The starting design was an antibody Fv modelled against a largely helical face of a DUF6455 domain-containing protein from Stappiaceae.

Target: MSWMDRLNERAELMGRMMSAIGAVNKPNAGFSGANDLRVAATRCLSCGHTKQCREWLDAHPEGAAHAPAICPNANLFKEWTRYG

Starting Fv: VH: QVQLVQSGAEVKKPGASVKVSCKGSGYTFEYYYIHWVRQAPGQRLEWIGEIDPGEGETKYNQKFKGRVTLTVDISASTAYMELSSLRSEDTAVYYCARYDYDGESLNPIWGQGTLVTVSS VL: DVVMTQSPLSLPVTPGEPASISCRSSQSLVTNLGADLLNWYLQKPGQSPQLLIYGASLRASGVPDRFSGSGSGTDFTLKISRVEAEDVGVYYCMQNLYETNTFGQGTKVEIK

This is the structural model for those sequences.
């Protein structure tokens, strides 16, 4: 497994987390929305506990209402969940 | 309290090997990558590599060309860095580090450093 | 390997004044998700390094807001809005995008 595969794994885990909690309503495509996505990506790519993240996701195949507390993006992703 | 405690200073001759330990406490060891960095006297920081204790996957600085091996003992919550075929320019302080978040902000924890001296 | 070049290499400062350190990368550090994988560290005399900034602009835990990072791609800047005596030490930029993570030469900040 190459070093690029590890970078791609973290990006994939970010996508899996967003899908699992329904964080599918990204902010508008303006400057603020692009910056928020960049911050979220930076946090996931700098994350040092990808095994714990993967195990949580595997344990929640039907999804969850909220990201786990260990996720640095939990509050940001909450803003992206479906409006009800 | 999350801590990384490293083994003590070593004096080695050229051609020998050294194995530095880094014991983690206060957290679930297998969940967090361990990074290794060194600094020779008067020189810049130099990244050695990193290891995922849970899966055993490693990433190495190519400069060391197979002279470095990173391993873990999960049951002892300890990471190891072994450097072989030592040269005088390997004289440095060797650090381990674990990265984790404190809420939304990254909060690295560093070991105290291990001085390795290579002299004839 | 990606070469990281800092400027200046020595920075005498007066407490209370601003300071600025430049870092240039030989290759772009931006990922396809828009994150720049550039960190800033401070090594105070006799201490382990401490992370100040990651992802070019995000402050690490416990880092005062007088420290800020900016830049993207190949050109990055660390700013200290008001230098304090405790800020002396050597500052390093580091990239962690490519196979080998690499540090800049360091910028020694000291009180003049």
């Amino acid at each position: 497994m190459s070093w690029m595969d590890r970078l791609n794994e973290r990006a994939e885990l970010m996508g899996r987390m967003m899908s699992a909690i329904g964080a599918v309503n990204k902010p508008n495509a303006g400057f603020s929305g692009a910056n928020d996505l960049r911050v979220a990506a930076t946090r996931c790519l700098s994350c040092g506990h990808t095994k714990q993240c993967r195990e949580w996701l595997d344990a929640h195949p039907e999804g969850a209402a909220h990201a786990p507390a260990i996720c640095p993006n939990a509050n940001l992703f909450k803003e992206w969940t479906r409006y009800g | 309290q999350v801590q990384l405690v490293q083994s003590g200073a070593e004096v080695k001759k050229p051609g020998a090997s050294v194995k530095v330990s880094c014991k983690g406490s206060g957290y679930t060891f297998e969940y967090y990558y361990i990074h290794w960095v060194r600094q020779a006297p008067g020189q810049r920081l130099e990244w050695i590599g990193e290891i995922d204790p849970g899966e055993g996957e490693t990433k190495y600085n190519q400069k060391f060309k197979g002279r470095v091996t990173l391993t873990v003992d999960i049951s002892a919550s300890t990471a190891y860095m072994e450097l072989s075929s030592l040269r005088s320019e390997d004289t440095a302080v060797y650090y381990c580090a674990r990265y984790d978040y404190d809420g939304e902000s990254l909060n690295p924890i560093w070991g105290q450093g291990t001085l390795v001296t290579v002299s004839s | 390997d990606v070469v990281m070049t800092q400027s200046p290499l020595s920075l005498p400062v007066t407490p209370g004044e601003p300071a600025s350190i430049s870092c240039r990368s030989s290759q772009s550090l931006v990922t396809n998700l828009g994150a720049d994988l550039l960190n800033w560290y401070l090594q105070k005399p006799g201490q382990s390094p401490q992370l100040l900034i990651y992802g070019a602009s995000l402050r690490a835990s416990g880092v005062p807001d007088r420290f800020s990072g900016s830049g993207s791609g190949t050109d990055f800047t660390l700013k200290i809005s008001r230098v304090e005596a405790e800020d002396v030490g050597v500052y390093y930029c580091m990239q962690n995008l490519y196979e080998t993570n690499t540090f800049g030469q360091g910028t020694k900040v000291e009180i003049k």

All structures and binding outcomes here were computed, not measured. Numbering runs sequentially along each chain; antibody residues are marked heavy or light, and all others are the target's.

The light chain lay along the target helix spanning V39 to S46, with its CDR3 against W3. The heavy chain covered the adjoining stretch from C47 to E55, set heavy Y101 between R43 and P72, and formed salt bridges to R6 and R43.

## Round 1: heavy 33, light 98 and 99

In heavy Y33F + light Y98L + light E99D, the original heavy tyrosine had touched R6 and hydrogen-bonded to G48 and T50, while both light residues lay against W3. My read is a probable large loss in predicted affinity. No reliable pose emerged, so I could not apportion blame.

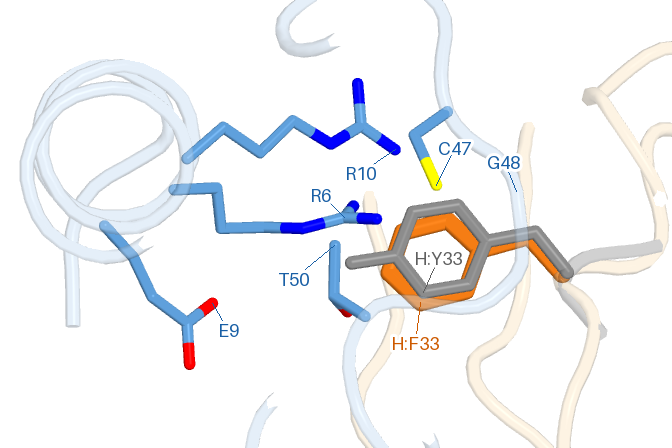
Heavy Y33F overlaid on the earlier pose, old side chain gray and new orange, with target residues including R6, G48 and T50 in blue. Each close-up shows one of several predicted models, with close polar atoms joined by dashes; the description keeps to bonds found in a majority of the models.

## Round 2: heavy 31 and 100, light 99

Heavy Y31H + heavy D100T + light E99T replaced, respectively, a tyrosine against K51, Q52 and E55, an aspartate hydrogen-bonded to H49, and a glutamate on W3. One would expect this variant to bind far more weakly than the start. Its placement was too uncertain to show why.

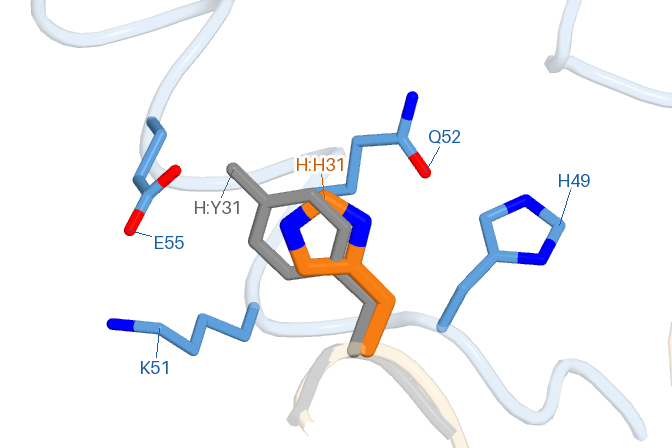
Heavy Y31H overlaid on the earlier pose, near K51, Q52 and E55.

## Round 3: heavy 50 and 55, light 55

Before heavy E50K + heavy E55Q + light G55I, heavy E50 paired with R6, heavy E55 grazed R54, and light G55 grazed R38 and T42. The computed call was strongly unfavorable, with no dependable pose. A lysine facing R6 may have been repelled, though that substitution was never isolated.

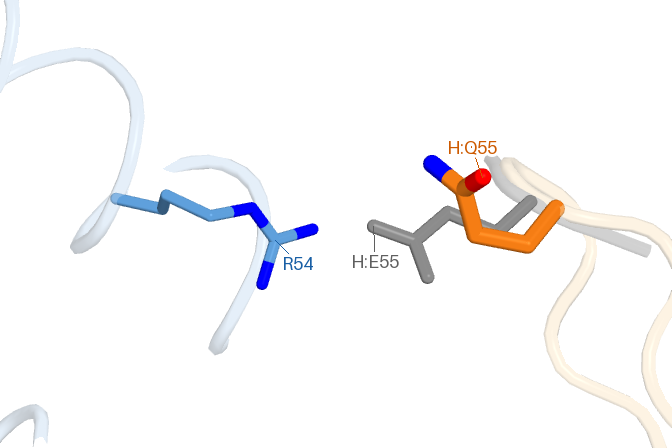
Heavy E55Q overlaid on the earlier pose, beside R54.

## Round 4: heavy 33 and 55, light 99

Heavy Y33K + heavy E55D + light E99D revisited the tyrosine by R6, G48 and T50 and the glutamates near R54 and W3. I read this as a gain in predicted affinity, and it became the current lead.

Heavy D55 formed a salt bridge with K51, while light D99 touched S2 and W3 and hydrogen-bonded to the W3 backbone. The backbones of light N96 and light L97 also engaged R6. Together these may have outweighed heavy K33 sitting near the like-charged R10 and heavy Y31 releasing K51 and E55.

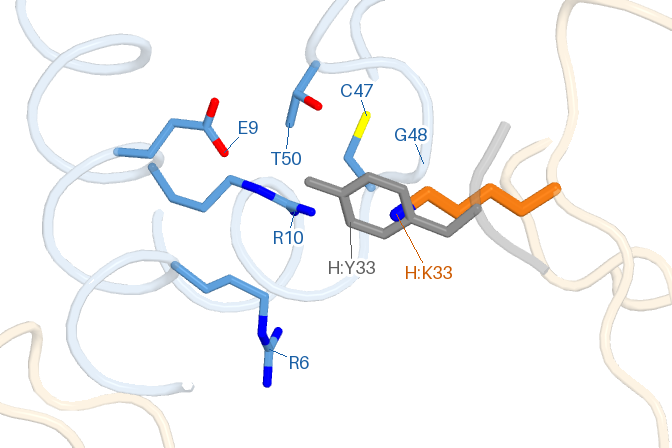
Heavy Y33K with R6, R10, G48 and T50.

## Round 5: heavy 31 and 103, light 96

Heavy Y31N + heavy G103L + light N96W altered a tyrosine on Q52, a glycine skimming C71 and P72, and an asparagine whose backbone bonded to R6. One would expect much weaker binding than the current lead's. No convincing complex formed; crowding by either larger side chain was one possibility.

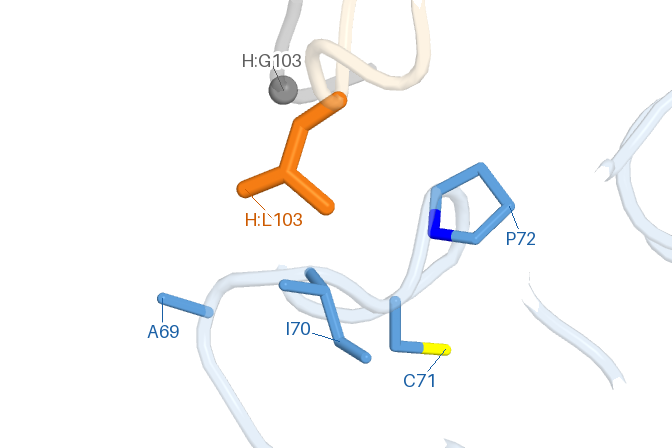
Heavy G103L near C71 and P72.

## Round 6: heavy 100 and 101, light 97

Before heavy D100T + heavy Y101L + light L97E, the aspartate bonded to the G48 backbone, the tyrosine lay on R43 and S46, and the leucine met W3, R6 and L7. The prediction was strongly unfavorable, and the pose unresolved. Putting a charge against nonpolar W3 and L7 plausibly contributed.

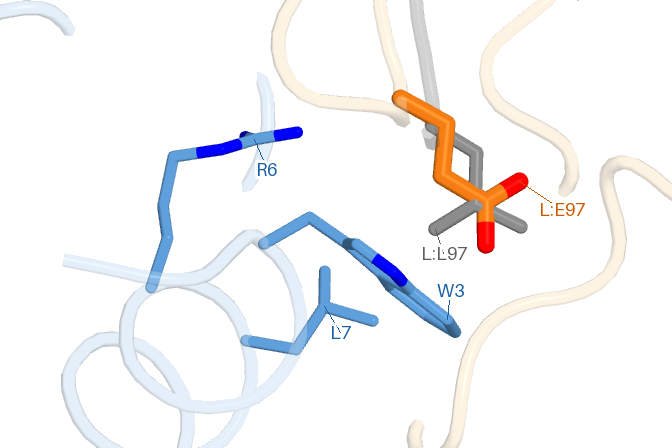
Light L97E with W3, R6 and L7.

## Round 7: heavy 101

Heavy Y101F removed just the hydroxyl from the ring resting on R43 and S46. My read is a probable gain in modelled affinity, and the substitution was carried forward. The phenylalanine kept those contacts and added C47 and P72, suggesting that a less polar ring settled more readily into this niche.

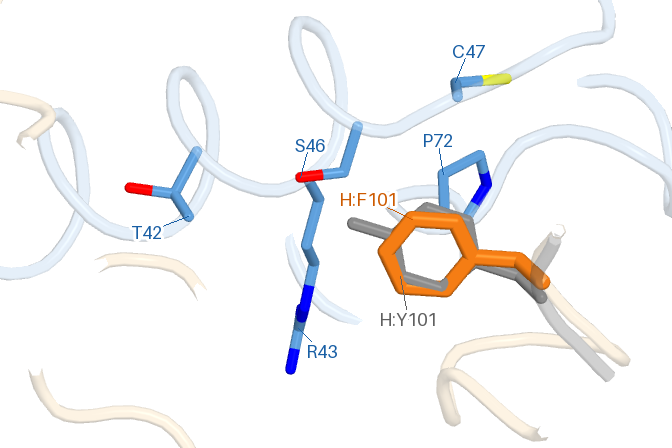
Heavy Y101F among R43, S46, C47 and P72.

## Round 8: light 35

Light A35E replaced a methyl group tucked against A41 and T42. One would expect far weaker binding than with the current lead. The variant could not be placed reliably; I suspect a long, charged side chain fitted poorly so close to the helix.

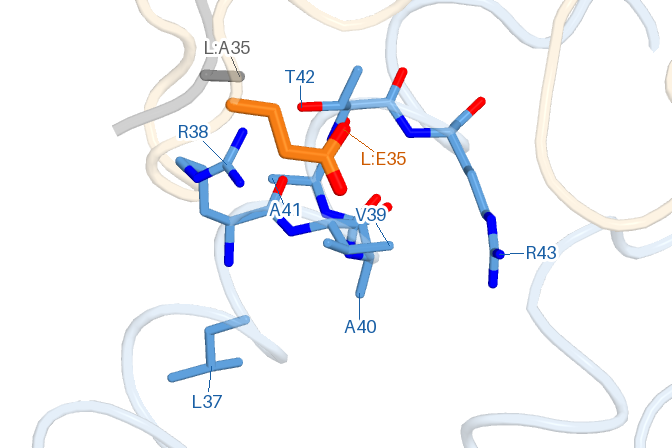
Light A35E overlaid on the earlier pose, beside A41 and T42.

## Round 9: heavy 103

Heavy G103Y put a ring where glycine had only brushed P72. The computed call was unfavorable. The tyrosine reached A69, A74 and N75, but heavy F101 came away from R43, C47 and P72. The new packing apparently came at the price of more valuable packing nearby.

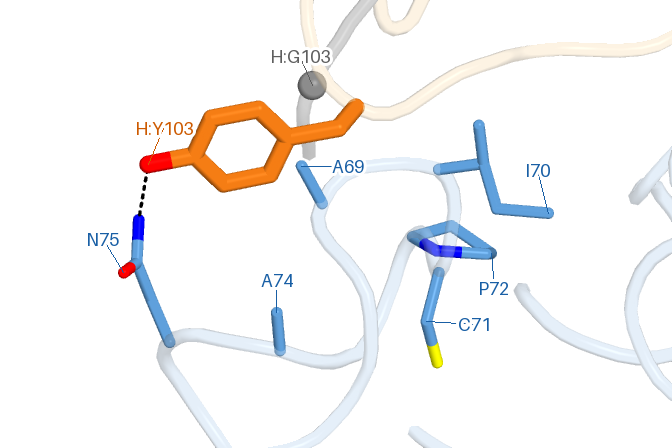
Heavy G103Y with A69, P72, A74 and N75.

## Round 10: light 31, 35 and 99

Light T31S + light A35L + light D99E changed a threonine on L7 and L45, the alanine on A41 and T42, and the aspartate bonded to the W3 backbone. I read this as a large loss in predicted affinity.

The serine kept only L7, the leucine met R38, A41 and L45, and the glutamate hardly reached the target's N-terminus. Light L33 also left A41, so the damage may have been spread over several sites.

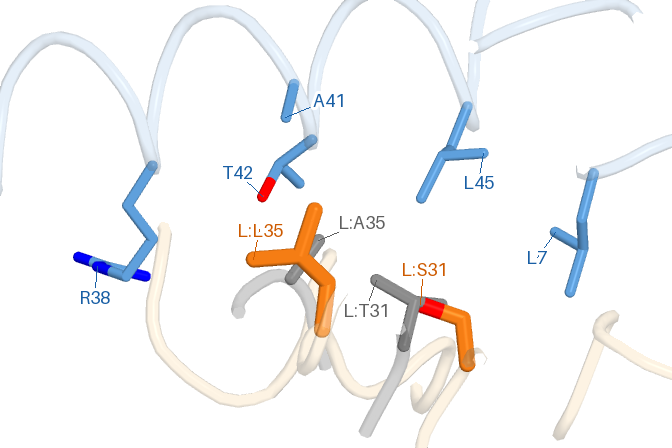
Light A35L and light T31S with L7, R38, A41, T42 and L45.

## Round 11: light 98

Light Y98E exchanged the ring lying against W3 for a carboxylate. One would expect the variant to bind much more weakly. The glutamate scarcely met W3, light L97 lost L7, and light T31 lost L45, as though the ring had been steadying the surrounding nonpolar patch.

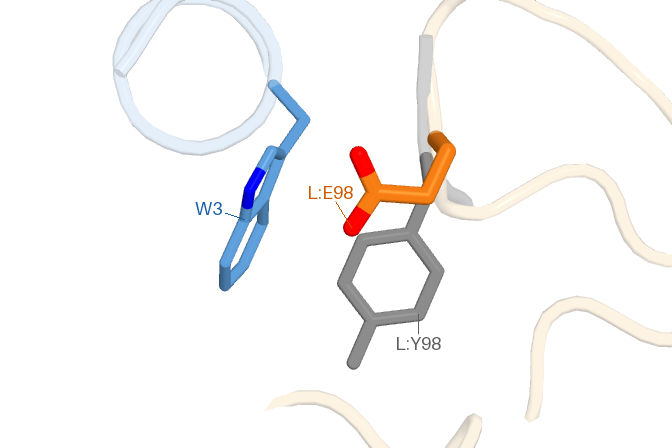
Light Y98E beside W3.

## Round 12: heavy 101, light 35 and 99

Heavy F101R + light A35W + light D99W replaced the ring between R43 and P72, the alanine on A41 and T42, and the aspartate on W3. The prediction was strongly unfavorable, without a trustworthy pose. Repulsion from R43 or the bulk of the tryptophans could have been responsible.

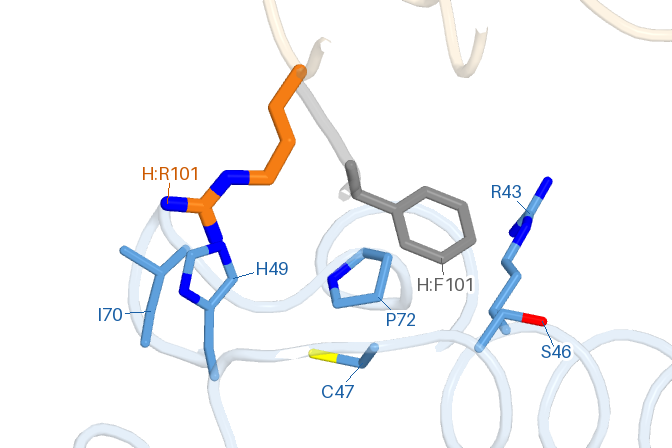
Heavy F101R overlaid on the earlier pose, near R43, S46, C47 and P72.

## Round 13: heavy 31

Heavy Y31D changed a residue that by then held H49 through its own backbone. My read is probably no real difference in predicted affinity, and the current lead stood. The backbone bond survived, which may explain the tolerance, and heavy D100 gained a hydrogen bond to H49.

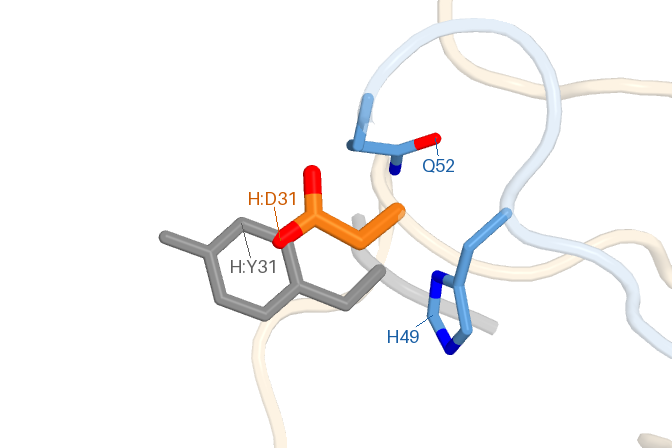
Heavy Y31D with H49 and Q52.

## Round 14: heavy 101, light 58 and 98

Heavy F101H + light L58Y + light Y98E altered the ring by R43 and P72, a leucine on V39 and T42, and the tyrosine on W3. One would expect far weaker binding. No credible pose was found, and light Y98E, already very costly alone, may have sufficed.

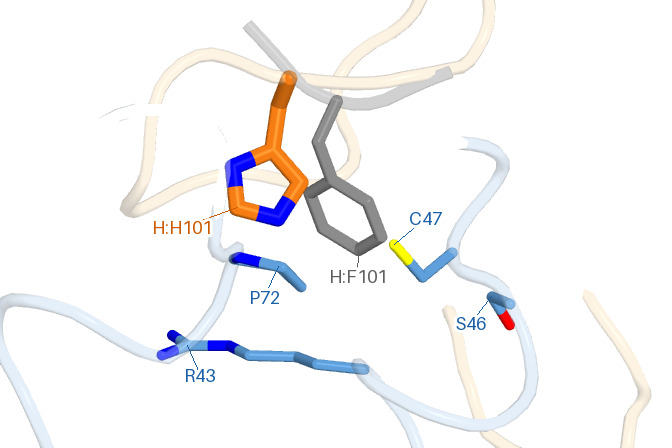
Heavy F101H with R43, S46, C47 and P72.

## Round 15: light 98

Light Y98M swapped the ring on W3 for a flexible, nonpolar chain. The computed call was unfavorable, though less so than for glutamate. Methionine still lay against W3, and light D99 picked up S2. I inferred that nonpolar character helped here, but a flat aromatic face suited the indole better.

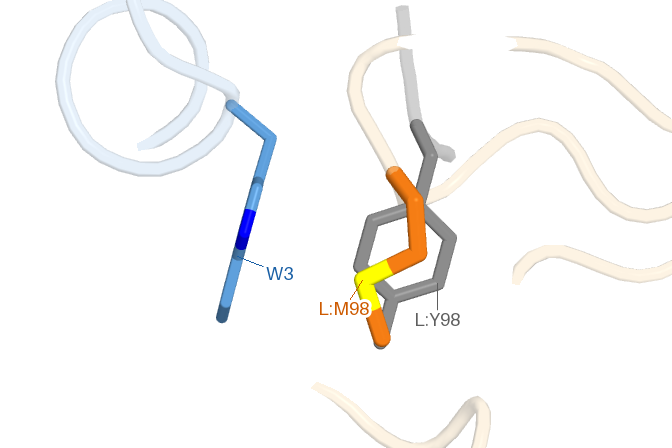
Light Y98M beside W3.

## Round 16: light 101

Light N101W enlarged a CDR3 residue that had no consistent contact with the target. I read this as a gain in predicted affinity, and it joined the current lead.

The tryptophan made no steady contact either. Instead, heavy Y31 traded its bond to H49 for one to E55, heavy D100 bonded to the backbone and side chain of H49, and heavy E57 lost a salt bridge with K51. The contacts offered no direct explanation, although the tryptophan may have reseated the loops.

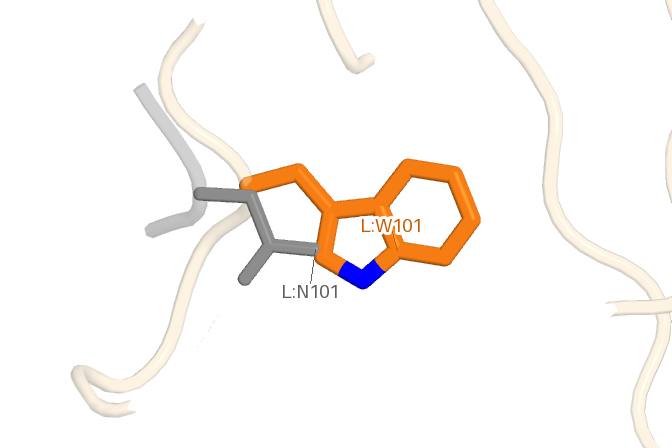
Light N101W, with no target residue near enough to draw.

## Round 17: light 35

Light A35T put a branched side chain in place of the alanine against A41 and T42. One would expect weaker binding than the current lead's. Threonine kept both contacts and added R38, and light L33 gained A11 and L45, but heavy Y31 lost its bond to E55. Even modest bulk here may have shifted the overall fit.

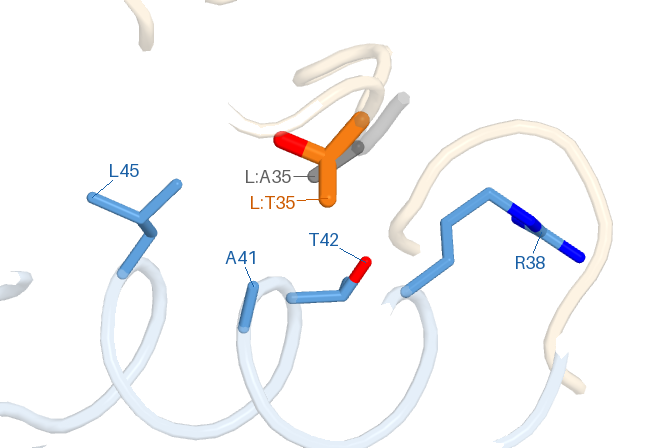
Light A35T with R38, A41, T42 and L45.

## What this target wants

The best design came from round 16 and carried heavy Y33K + heavy E55D + heavy Y101F + light E99D + light N101W. Its predicted binding was far better than the start's.

Final Fv: VH: QVQLVQSGAEVKKPGASVKVSCKGSGYTFEYYKIHWVRQAPGQRLEWIGEIDPGDGETKYNQKFKGRVTLTVDISASTAYMELSSLRSEDTAVYYCARYDFDGESLNPIWGQGTLVTVSS VL: DVVMTQSPLSLPVTPGEPASISCRSSQSLVTNLGADLLNWYLQKPGQSPQLLIYGASLRASGVPDRFSGSGSGTDFTLKISRVEAEDVGVYYCMQNLYDTWTFGQGTKVEIK

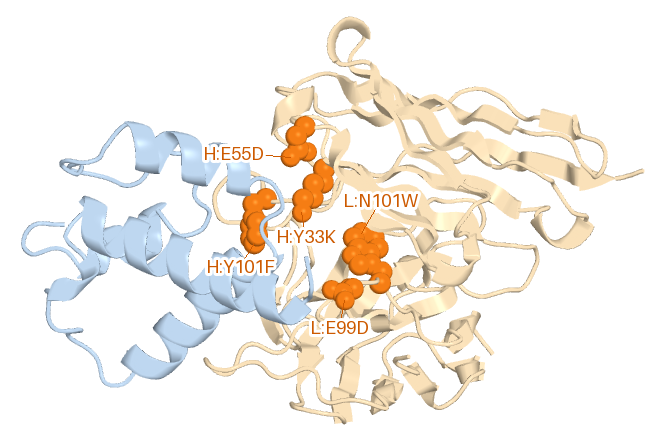
The whole final complex, target pale blue and binder pale orange, with side chains that differ from the start as orange spheres.

The predictions favored aromatic rings at heavy 101, where phenylalanine lay against R43, S46, C47 and P72, and at light 98, where tyrosine met W3. Between them, they favored a small alanine at light 35 against A41 and T42, with light T31 and the leucines at light 33, 37, 58 and 97 covering the neighboring helical surface.

Aspartates supplied much of the polar interface: heavy 52 and 55 at K51, heavy 100 at G48 and H49, and light 99 at the W3 backbone, though none was tested alone. Tryptophan was preferred at light 101, apparently indirectly, while heavy 31 tolerated aspartate.

The predictions argued against enlarging light 35, putting bulk at heavy 103, or giving up the ring at light 98 and, less certainly, heavy 101. Extra contacts did not by themselves improve modelled binding, particularly when they disturbed existing ones.